A nanobody against a BrnT family toxin, edit by edit

The starting design is a nanobody (VHH) that sits against a mostly helical patch of its target, a BrnT family toxin from an Omnitrophica bacterium. All structures and changes in binding described here come from computation, and none has been checked by experiment.

Target sequence: MRIKGFDWNRWNIEHIDRHSVTPQEVEEACYNQPISRKTKNGLYIVYGQTDAGRYLFIVVRYNPQGIVYVITARIMTKKEQIYYHKRR

Starting design: QVQLQESGGGLVQPGGSLRLSCAASGSTSSIAIEGWYRQDPGKGRELVALITKGGGLVYAGSVKGRFTISRDNAKNTVYLEMSSLKPEDTAVYYCNAFVRIAEEVFEDFWGQGTQVTVSS

Predicted starting complex, target first:
Amino acid sequence: MRIKGFDWNRWNIEHIDRHSVTPQEVEEACYNQPISRKTKNGLYIVYGQTDAGRYLFIVVRYNPQGIVYVITARIMTKKEQIYYHKRR
Amino acid sequence: QVQLQESGGGLVQPGGSLRLSCAASGSTSSIAIEGWYRQDPGKGRELVALITKGGGLVYAGSVKGRFTISRDNAKNTVYLEMSSLKPEDTAVYYCNAFVRIAEEVFEDFWGQGTQVTVSS
């Protein structure tokens, strides 16, 4: 998955804000040694760390132009952090 | 209901600076995002900058590095500090509040607008 940009709107910005995640942190995590996997419905799960070291679990809709729509973002669970470290 | 009052607009020379203010009153605890938009005559409003309740910031590409949005929670006031102003920044600037009114339902509230004119 090659990300060229992000489709931010007030709805997805507000949604991740409820998880104490900012758009900048999502972008950092998506470019900093990310691990991704594709879901059945064509969504992608992105695991990554922010510049400050926060472990983020990010769900995006990817399009052929490389623009992602962020559906949600939150801190990884402990199991997700183990998964991330094993595969990065 | 949320009421927004802009101030700080005016006439300034290219390269100059202005600070816009937006005082919010009413049911301000439900505001999820505050921001600034601007509008030329005959065109739609375009995003300038947003600030979230959690402090997240978003800027339009055309103003990044020149404009700064900030908030003083004690005063319920959002600021737009504009520097290196260009004639292209001439517009009416509107403050906006994106307010949660129910689960997954939001409503926009707008100020009356303040004119910024950048001209020699």
């Amino acid at each position: 998955m090659r990300i060229k940009g992000f489709d931010w709107n007030r709805w997805n910005i507000e949604h991740i804000d409820r998880h104490s995640v900012t758009p900048q942190e999502v972008e950092e995590a998506c470019y900093n040694q990310p691990i991704s996997r594709k879901t059945k419905n064509g969504l992608y799960i992105v695991y990554g760390q922010t510049d400050a070291g926060r472990y983020l679990f990010i769900v995006v809709r990817y399009n052929p132009q490389g623009i992602v729509y962020v559906i949600t973002a939150r801190i990884m669970t402990k199991k997700e952090q183990i998964y991330y470290h094993k595969r990065r | 209901q949320v009421q927004l009052q802009e101030s700080g607009g005016g006439l300034v020379q290219p390269g100059g600076s202005l600070r816009l203010s937006c005082a919010a009153s009413g049911s301000t605890s439900s505001i999820a995002i505050e921001g600034w938009y601007r509008q030329d005559p005959g065109k739609g409003r375009e995003l300038v900058a947003l600030i979230t309740k959690g402090g997240g910031l978003v800027y339009a590409g055309s103003v990044k590095g020149r404009f700064t949005i900030s908030r003083d929670n004690a005063k319920n006031t959002v600021y737009l500090e504009m520097s290196s102003l260009k004639p292209e920044d001439t517009a009416v600037y509107y403050c906006n509040a994106f307010v949660r009114i129910a689960e997954e339902v939001f409503e926009d509230f707008w100020g009356q607008g303040t004119q910024v004119t950048v001209s020699s």

Residues are numbered sequentially along each chain, not by an antibody scheme. In CDR1, the binder's I33 lies against target R10, I13 and E14. In CDR2, T52 and the backbone of G54 hydrogen-bond to target D17, while V58 rests on target I13.

In CDR3, F98 packs against target R10 and W11, and F106 against target W11 and E14. N96 hydrogen-bonds to target R10. Salt bridges join D108 to target R10, R100 to target E14, and E104 to target R18, although R100 also lies near the like charge of R18.

Each candidate is made from the best design so far, called the reference, and compared with it.

Candidate 1. D108Q is predicted to bind much worse. The CDR3 aspartate forms a salt bridge with target R10, and with glutamine there the binder has no reliable placement. Glutamine can hydrogen-bond but is neutral, which suggests that the negative charge matters.

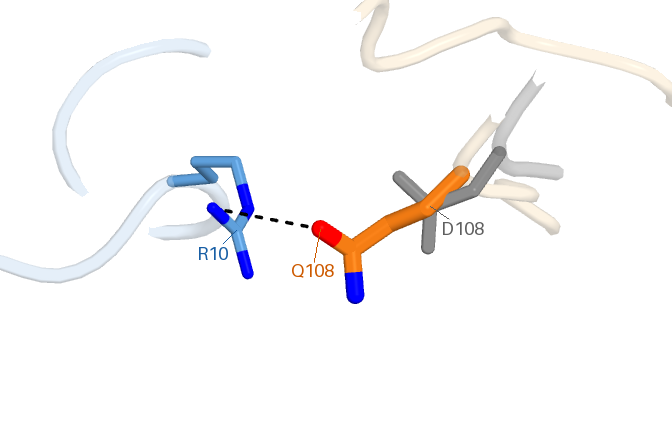
D108Q beside target R10, with the old side chain in gray, the new one in orange and target residues in blue. Throughout, dashed lines are the polar contacts of just the one model drawn; the description keeps to bonds found in a majority of the models.

Candidate 2. With F98D+E104W, predicted affinity is far lower, and the binding geometry becomes uncertain. One edit replaces the ring lying on target R10 and W11 with a small acid, and the other removes the salt bridge to target R18. Either could be responsible.

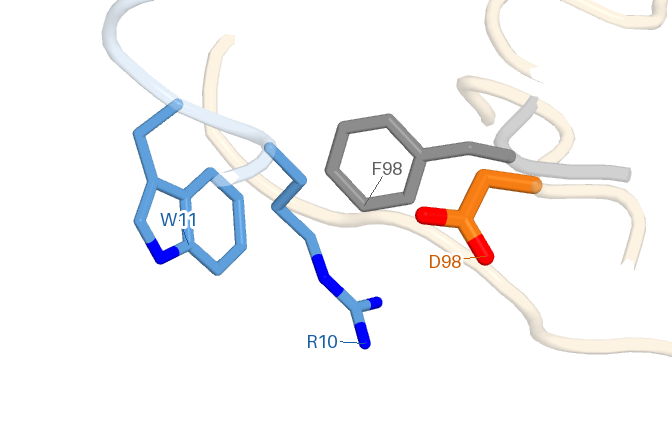
F98D with target R10 and W11.

Candidate 3. F98E+F106K is also predicted to bind much worse, with no dependable pose. Glutamate and lysine might seem good partners for target R10 and E14, respectively. However, both phenylalanines pack against target W11, and flexible charged groups probably replace that nonpolar surface poorly.

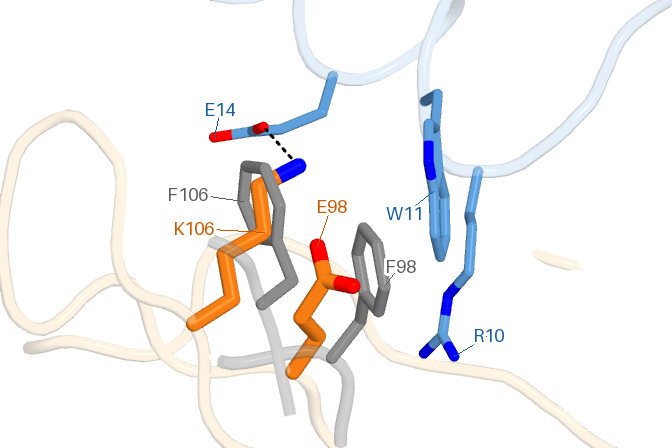
F98E+F106K with target R10, W11 and E14.

Candidate 4. For G56Y+D108L, predicted affinity is sharply lower, and no convincing complex emerges. G56 in CDR2 only grazes target T22, while leucine at 108 cannot form the salt bridge to target R10. Given candidate 1, the lost charge may be explanation enough, leaving the tyrosine's effect unknown.

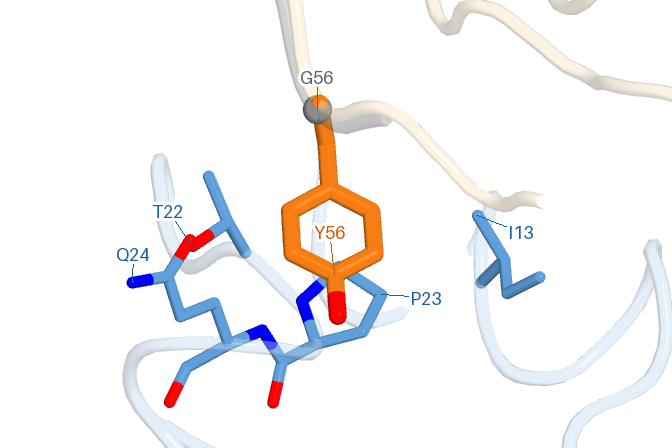
G56Y laid onto the reference pose, near target I13, T22, P23 and Q24.

Candidate 5. A32S leaves predicted affinity essentially unchanged. Alanine and serine at this CDR1 position both just brush target E14, so the added hydroxyl finds no evident use. The starting design remains the reference.

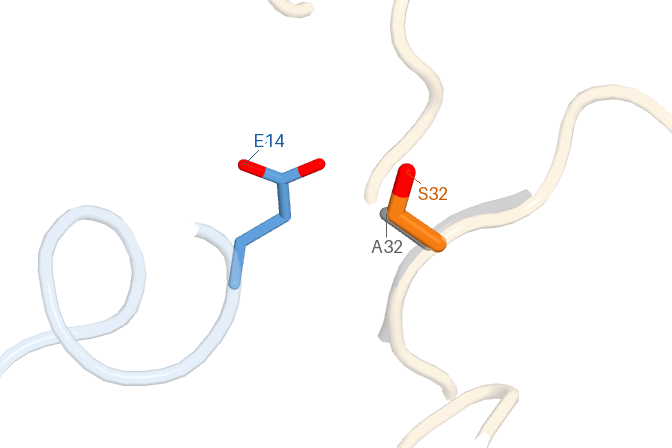
A32S beside target E14.

Candidate 6. F98P is predicted to bind far worse. The ring against target R10 and W11 is gone, and the binder's position is no longer clear. This single edit shows that position 98 is sensitive, though proline may distort the CDR3 backbone as well as remove packing.

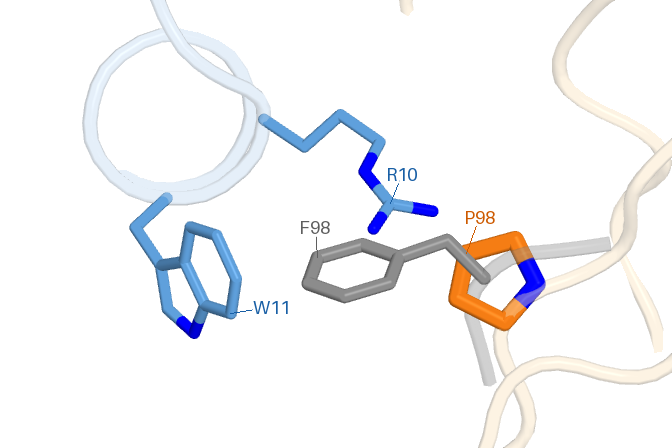
F98P laid onto the reference pose, with target R10 and W11.

Candidate 7. L50I+V58Y is predicted to bind better and becomes the reference. In CDR2, L50 hardly reaches target R10 and I13, whereas isoleucine packs against both. Tyrosine at 58 keeps valine's contact with target I13 and extends to W8 and P23, a nonpolar patch suited to a broad ring. Elsewhere, framework Y37 gains a hydrogen bond to target R10, and F98 now meets target E14. This comparison cannot divide the credit between the edits.

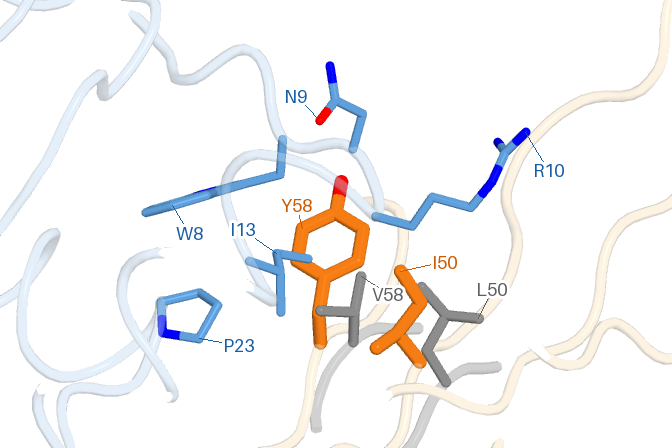
L50I+V58Y among target W8, N9, R10, I13 and P23.

Candidate 8. With I33L, predicted affinity is higher, and the edit is carried forward into the reference. Leucine retains isoleucine's packing against target R10 and E14 but gives up I13. The contacts alone do not explain the gain; perhaps the different branching fits more comfortably.

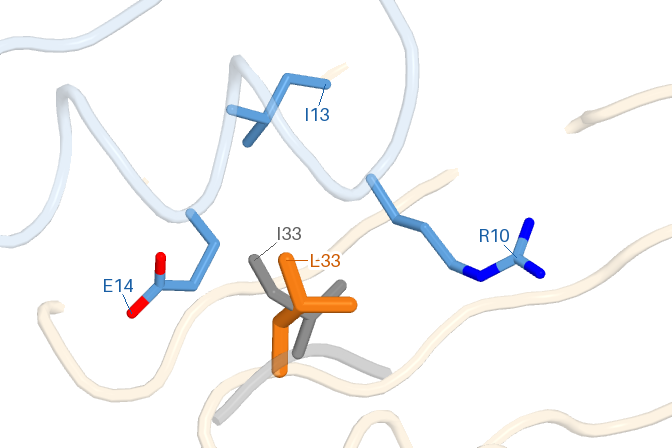
I33L with target R10, I13 and E14.

Candidate 9. T52D+G54N is predicted to bind much worse, and its pose is unresolved. In the reference, T52 and the G54 backbone both hydrogen-bond to target D17. Aspartate at 52 would bring a negative charge up to that acid, a plausible source of repulsion, although the asparagine may also contribute.

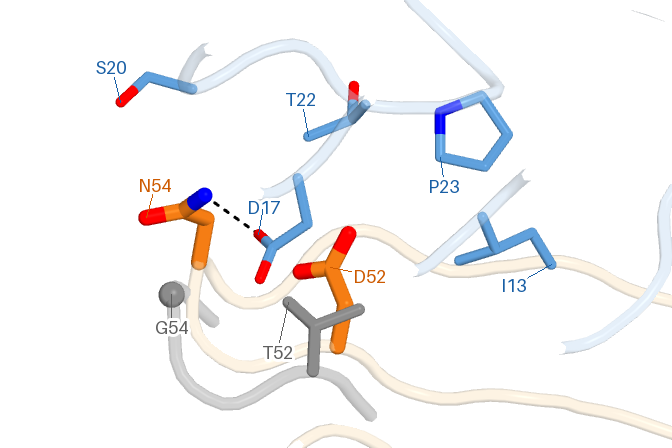
T52D+G54N near target I13, D17, T22 and P23.

Candidate 10. Predicted affinity is far lower for F98D+F106R, which has no trustworthy placement. In the reference, F98 covers target R10, W11 and E14, and F106 lies against E14. As in candidate 3, complementary charges appear to be a poor substitute for this pair of rings.

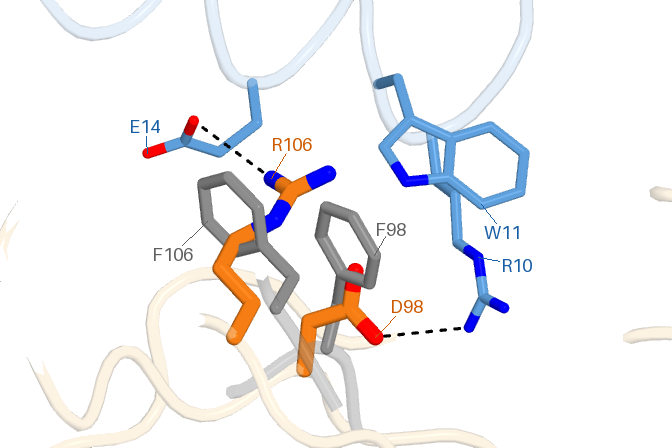
F98D+F106R with target R10, W11 and E14.

Candidate 11. T52Y+K53R is predicted to bind much worse. T52 packs against target D17 and hydrogen-bonds to it, while K53 only skims it. No clear pose remains to inspect. Since lysine to arginine preserves the charge, the bulky tyrosine is the likelier cause, but it is not isolated.

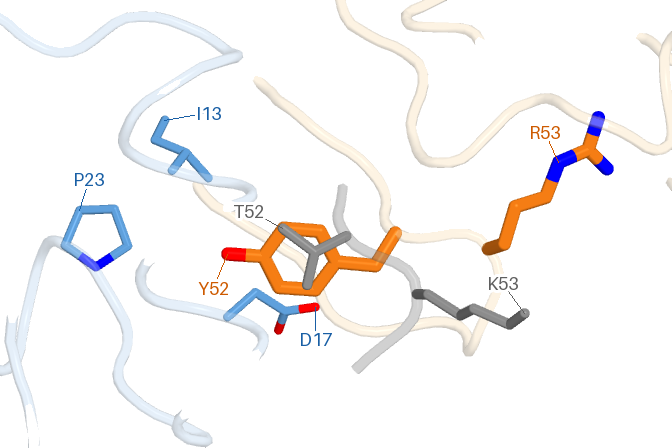
T52Y+K53R near target I13, D17 and P23.

Candidate 12. Y58L is predicted to bind worse. Leucine still touches target W8 and I13 but falls short of P23. The binder's I50 also loses target I13, and F98 loses target E14. This single edit supports a contribution from the tyrosine, whose reach may help seat the rest of the interface.

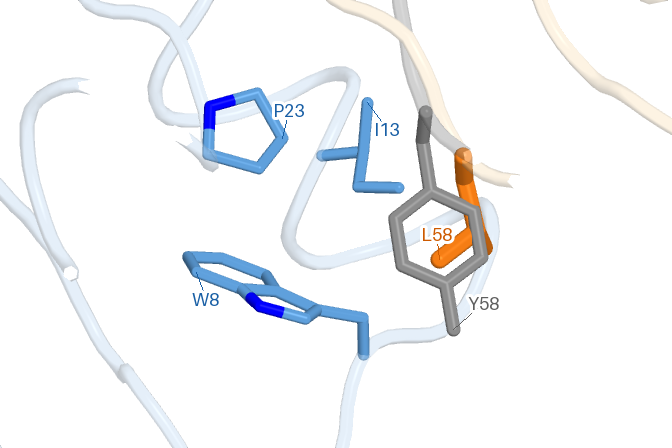
Y58L with target W8, I13 and P23.

Candidate 13. For T52R+K53T, predicted affinity is much lower, and the model cannot settle the binder's position. Arginine could in principle pair with target D17, but may be too long for the space where threonine hydrogen-bonds to it. Losing the nearby positive charge of K53 could also matter.

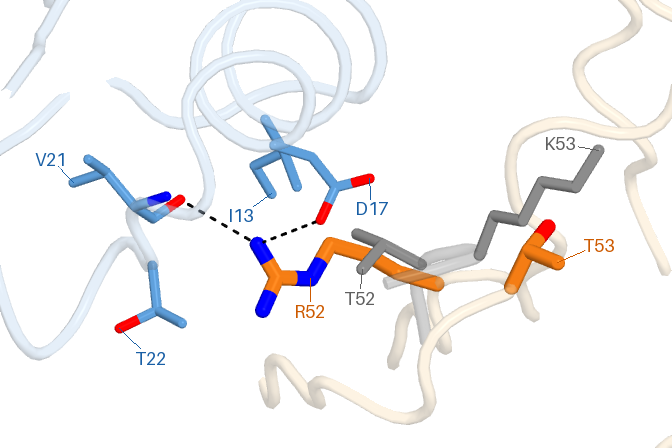
T52R+K53T near target I13, D17, V21 and T22.

Candidate 14. T52Y+Y58H is predicted to bind far worse, again without a credible pose. It replaces the threonine bonded to target D17 and puts a smaller, more polar ring where tyrosine spans target W8, I13 and P23. T52Y is shared with candidate 11, which casts suspicion on it without clearing the histidine.

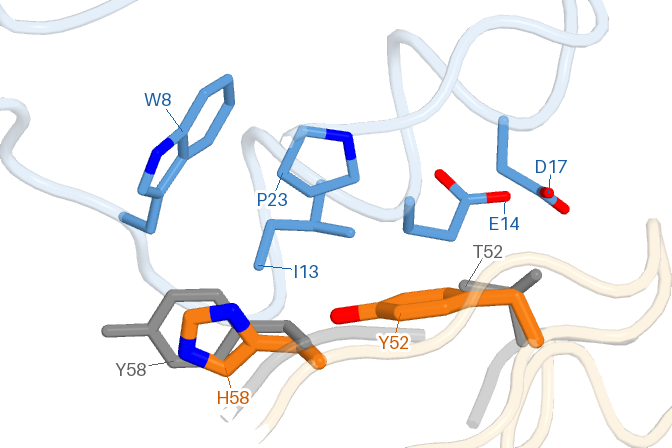
T52Y+Y58H with target W8, I13, D17 and P23.

Candidate 15. G56S is predicted to bind about as well as the reference and is not kept. Glycine makes only glancing contact with target D17 and T22, whereas serine hydrogen-bonds to D17 and packs against T22. The cost of shedding water or losing glycine's flexibility may offset these additions.

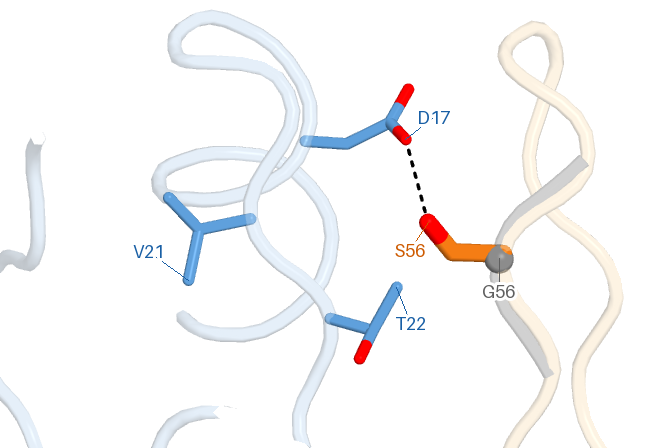
G56S with target D17, V21 and T22.

Candidate 16. With Y58P, predicted affinity is far lower, and the complex is poorly defined. Proline lacks the reach to span target W8, I13 and P23 as tyrosine does. It also removes a backbone hydrogen-bond donor, which may explain why it fares worse than leucine.

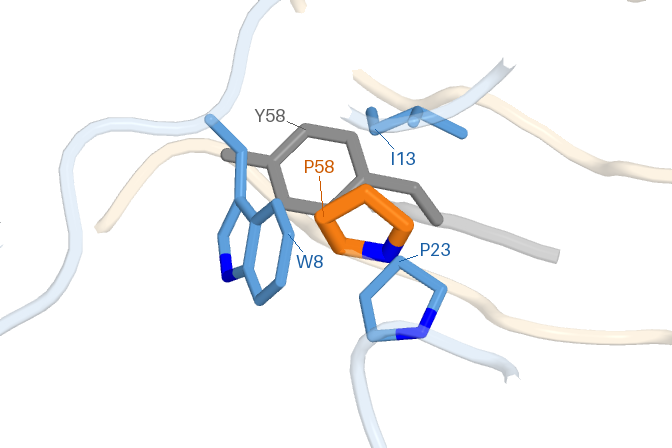
Y58P with target W8, I13 and P23.

Candidate 17. L33K+Y58W is predicted to bind much worse, with no reliable pose. Leucine packs against target R10 and E14, so lysine would put a positive charge near the arginine as well as the acid. Tryptophan remains aromatic but may be too wide for tyrosine's place on target W8, I13 and P23. Their effects cannot be separated.

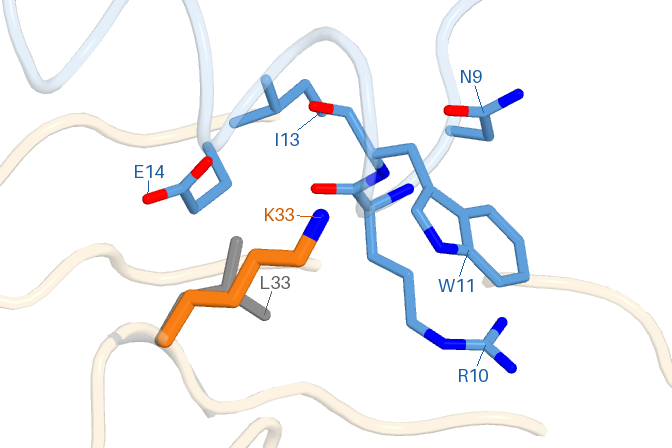
L33K laid onto the reference pose, near target R10, W11, I13 and E14.

Candidate 18. Predicted affinity is much lower with I50D+L57V. Isoleucine packs against target R10 and I13, but aspartate makes only faint contact with R10 and forms no salt bridge. Position 57 grazes target P23 before and after, so lost packing at 50 is the likelier cause. The binder's L33 and F98 both lose target E14, and Y58 loses target P23. A new salt bridge from E103 to target R18 and packing of F106 on target W11 apparently do not compensate.

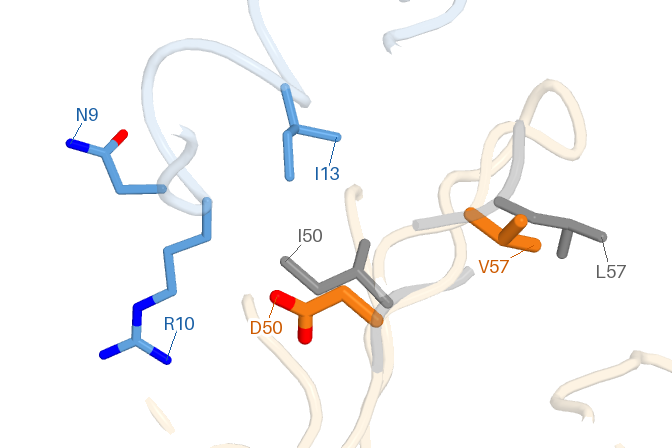
I50D+L57V near target N9, R10 and I13.

Candidate 19. G54H+A102G is predicted to bind much better and becomes the reference. Glycine at 54 offers target D17 a backbone hydrogen bond, whereas histidine both hydrogen-bonds to it and packs against it. Position 102 in CDR3 has no lasting target contact in either form. The contacts point toward histidine, but glycine could help by changing the loop's shape, and neither edit is tested alone.

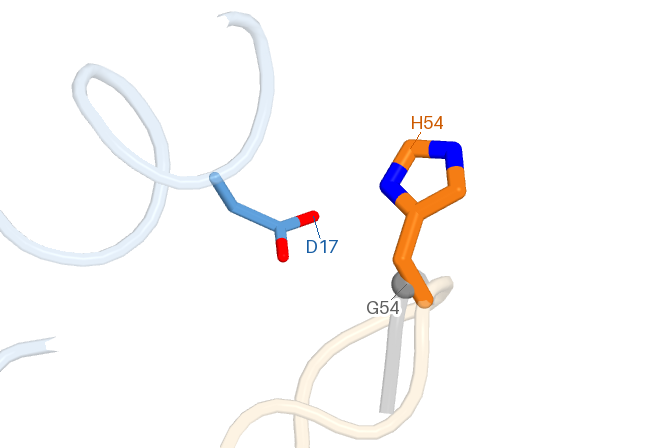
G54H beside target D17.

Candidate 19 is the best design overall, carrying I33L+L50I+G54H+V58Y+A102G. It is predicted to bind far better than the starting design, and its interface is modelled with confidence.

Final design: QVQLQESGGGLVQPGGSLRLSCAASGSTSSIALEGWYRQDPGKGRELVAIITKHGGLYYAGSVKGRFTISRDNAKNTVYLEMSSLKPEDTAVYYCNAFVRIGEEVFEDFWGQGTQVTVSS

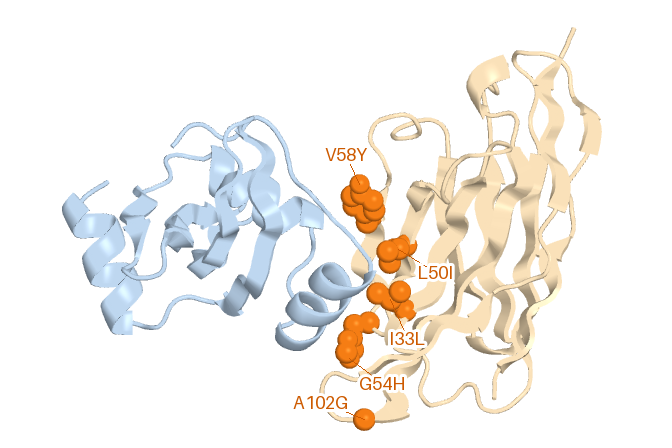
The final complex, with the target in pale blue, the binder in pale orange and side chains that differ from the start as orange spheres.

Against this target, the predictions favor a binder that surrounds target R10 with both charge and packing. That means an acid at binder position 108, a hydrogen bond from Y37, leucine at 33 and isoleucine at 50. They also favor an aromatic ring at 98, against target R10, W11 and E14, and tyrosine at 58, long enough to span target W8, I13 and P23.

At target D17, the favored arrangement is a small hydrogen-bonding threonine at 52 with histidine at 54, the latter seen only alongside G102. F106 against target E14 and the salt bridges from R100 to target E14 and E104 to target R18 persist in the final design, though none is tested individually.

The predictions argue against neutralizing D108, placing proline at 58 or 98, or shortening Y58. Combined edits also caution against bulky or charged residues at 52, and against trading nonpolar packing at 33, 50, 98 or 106 for charge, even when an opposite charge lies nearby on the target. Serine at 32 or 56 brings no predicted benefit.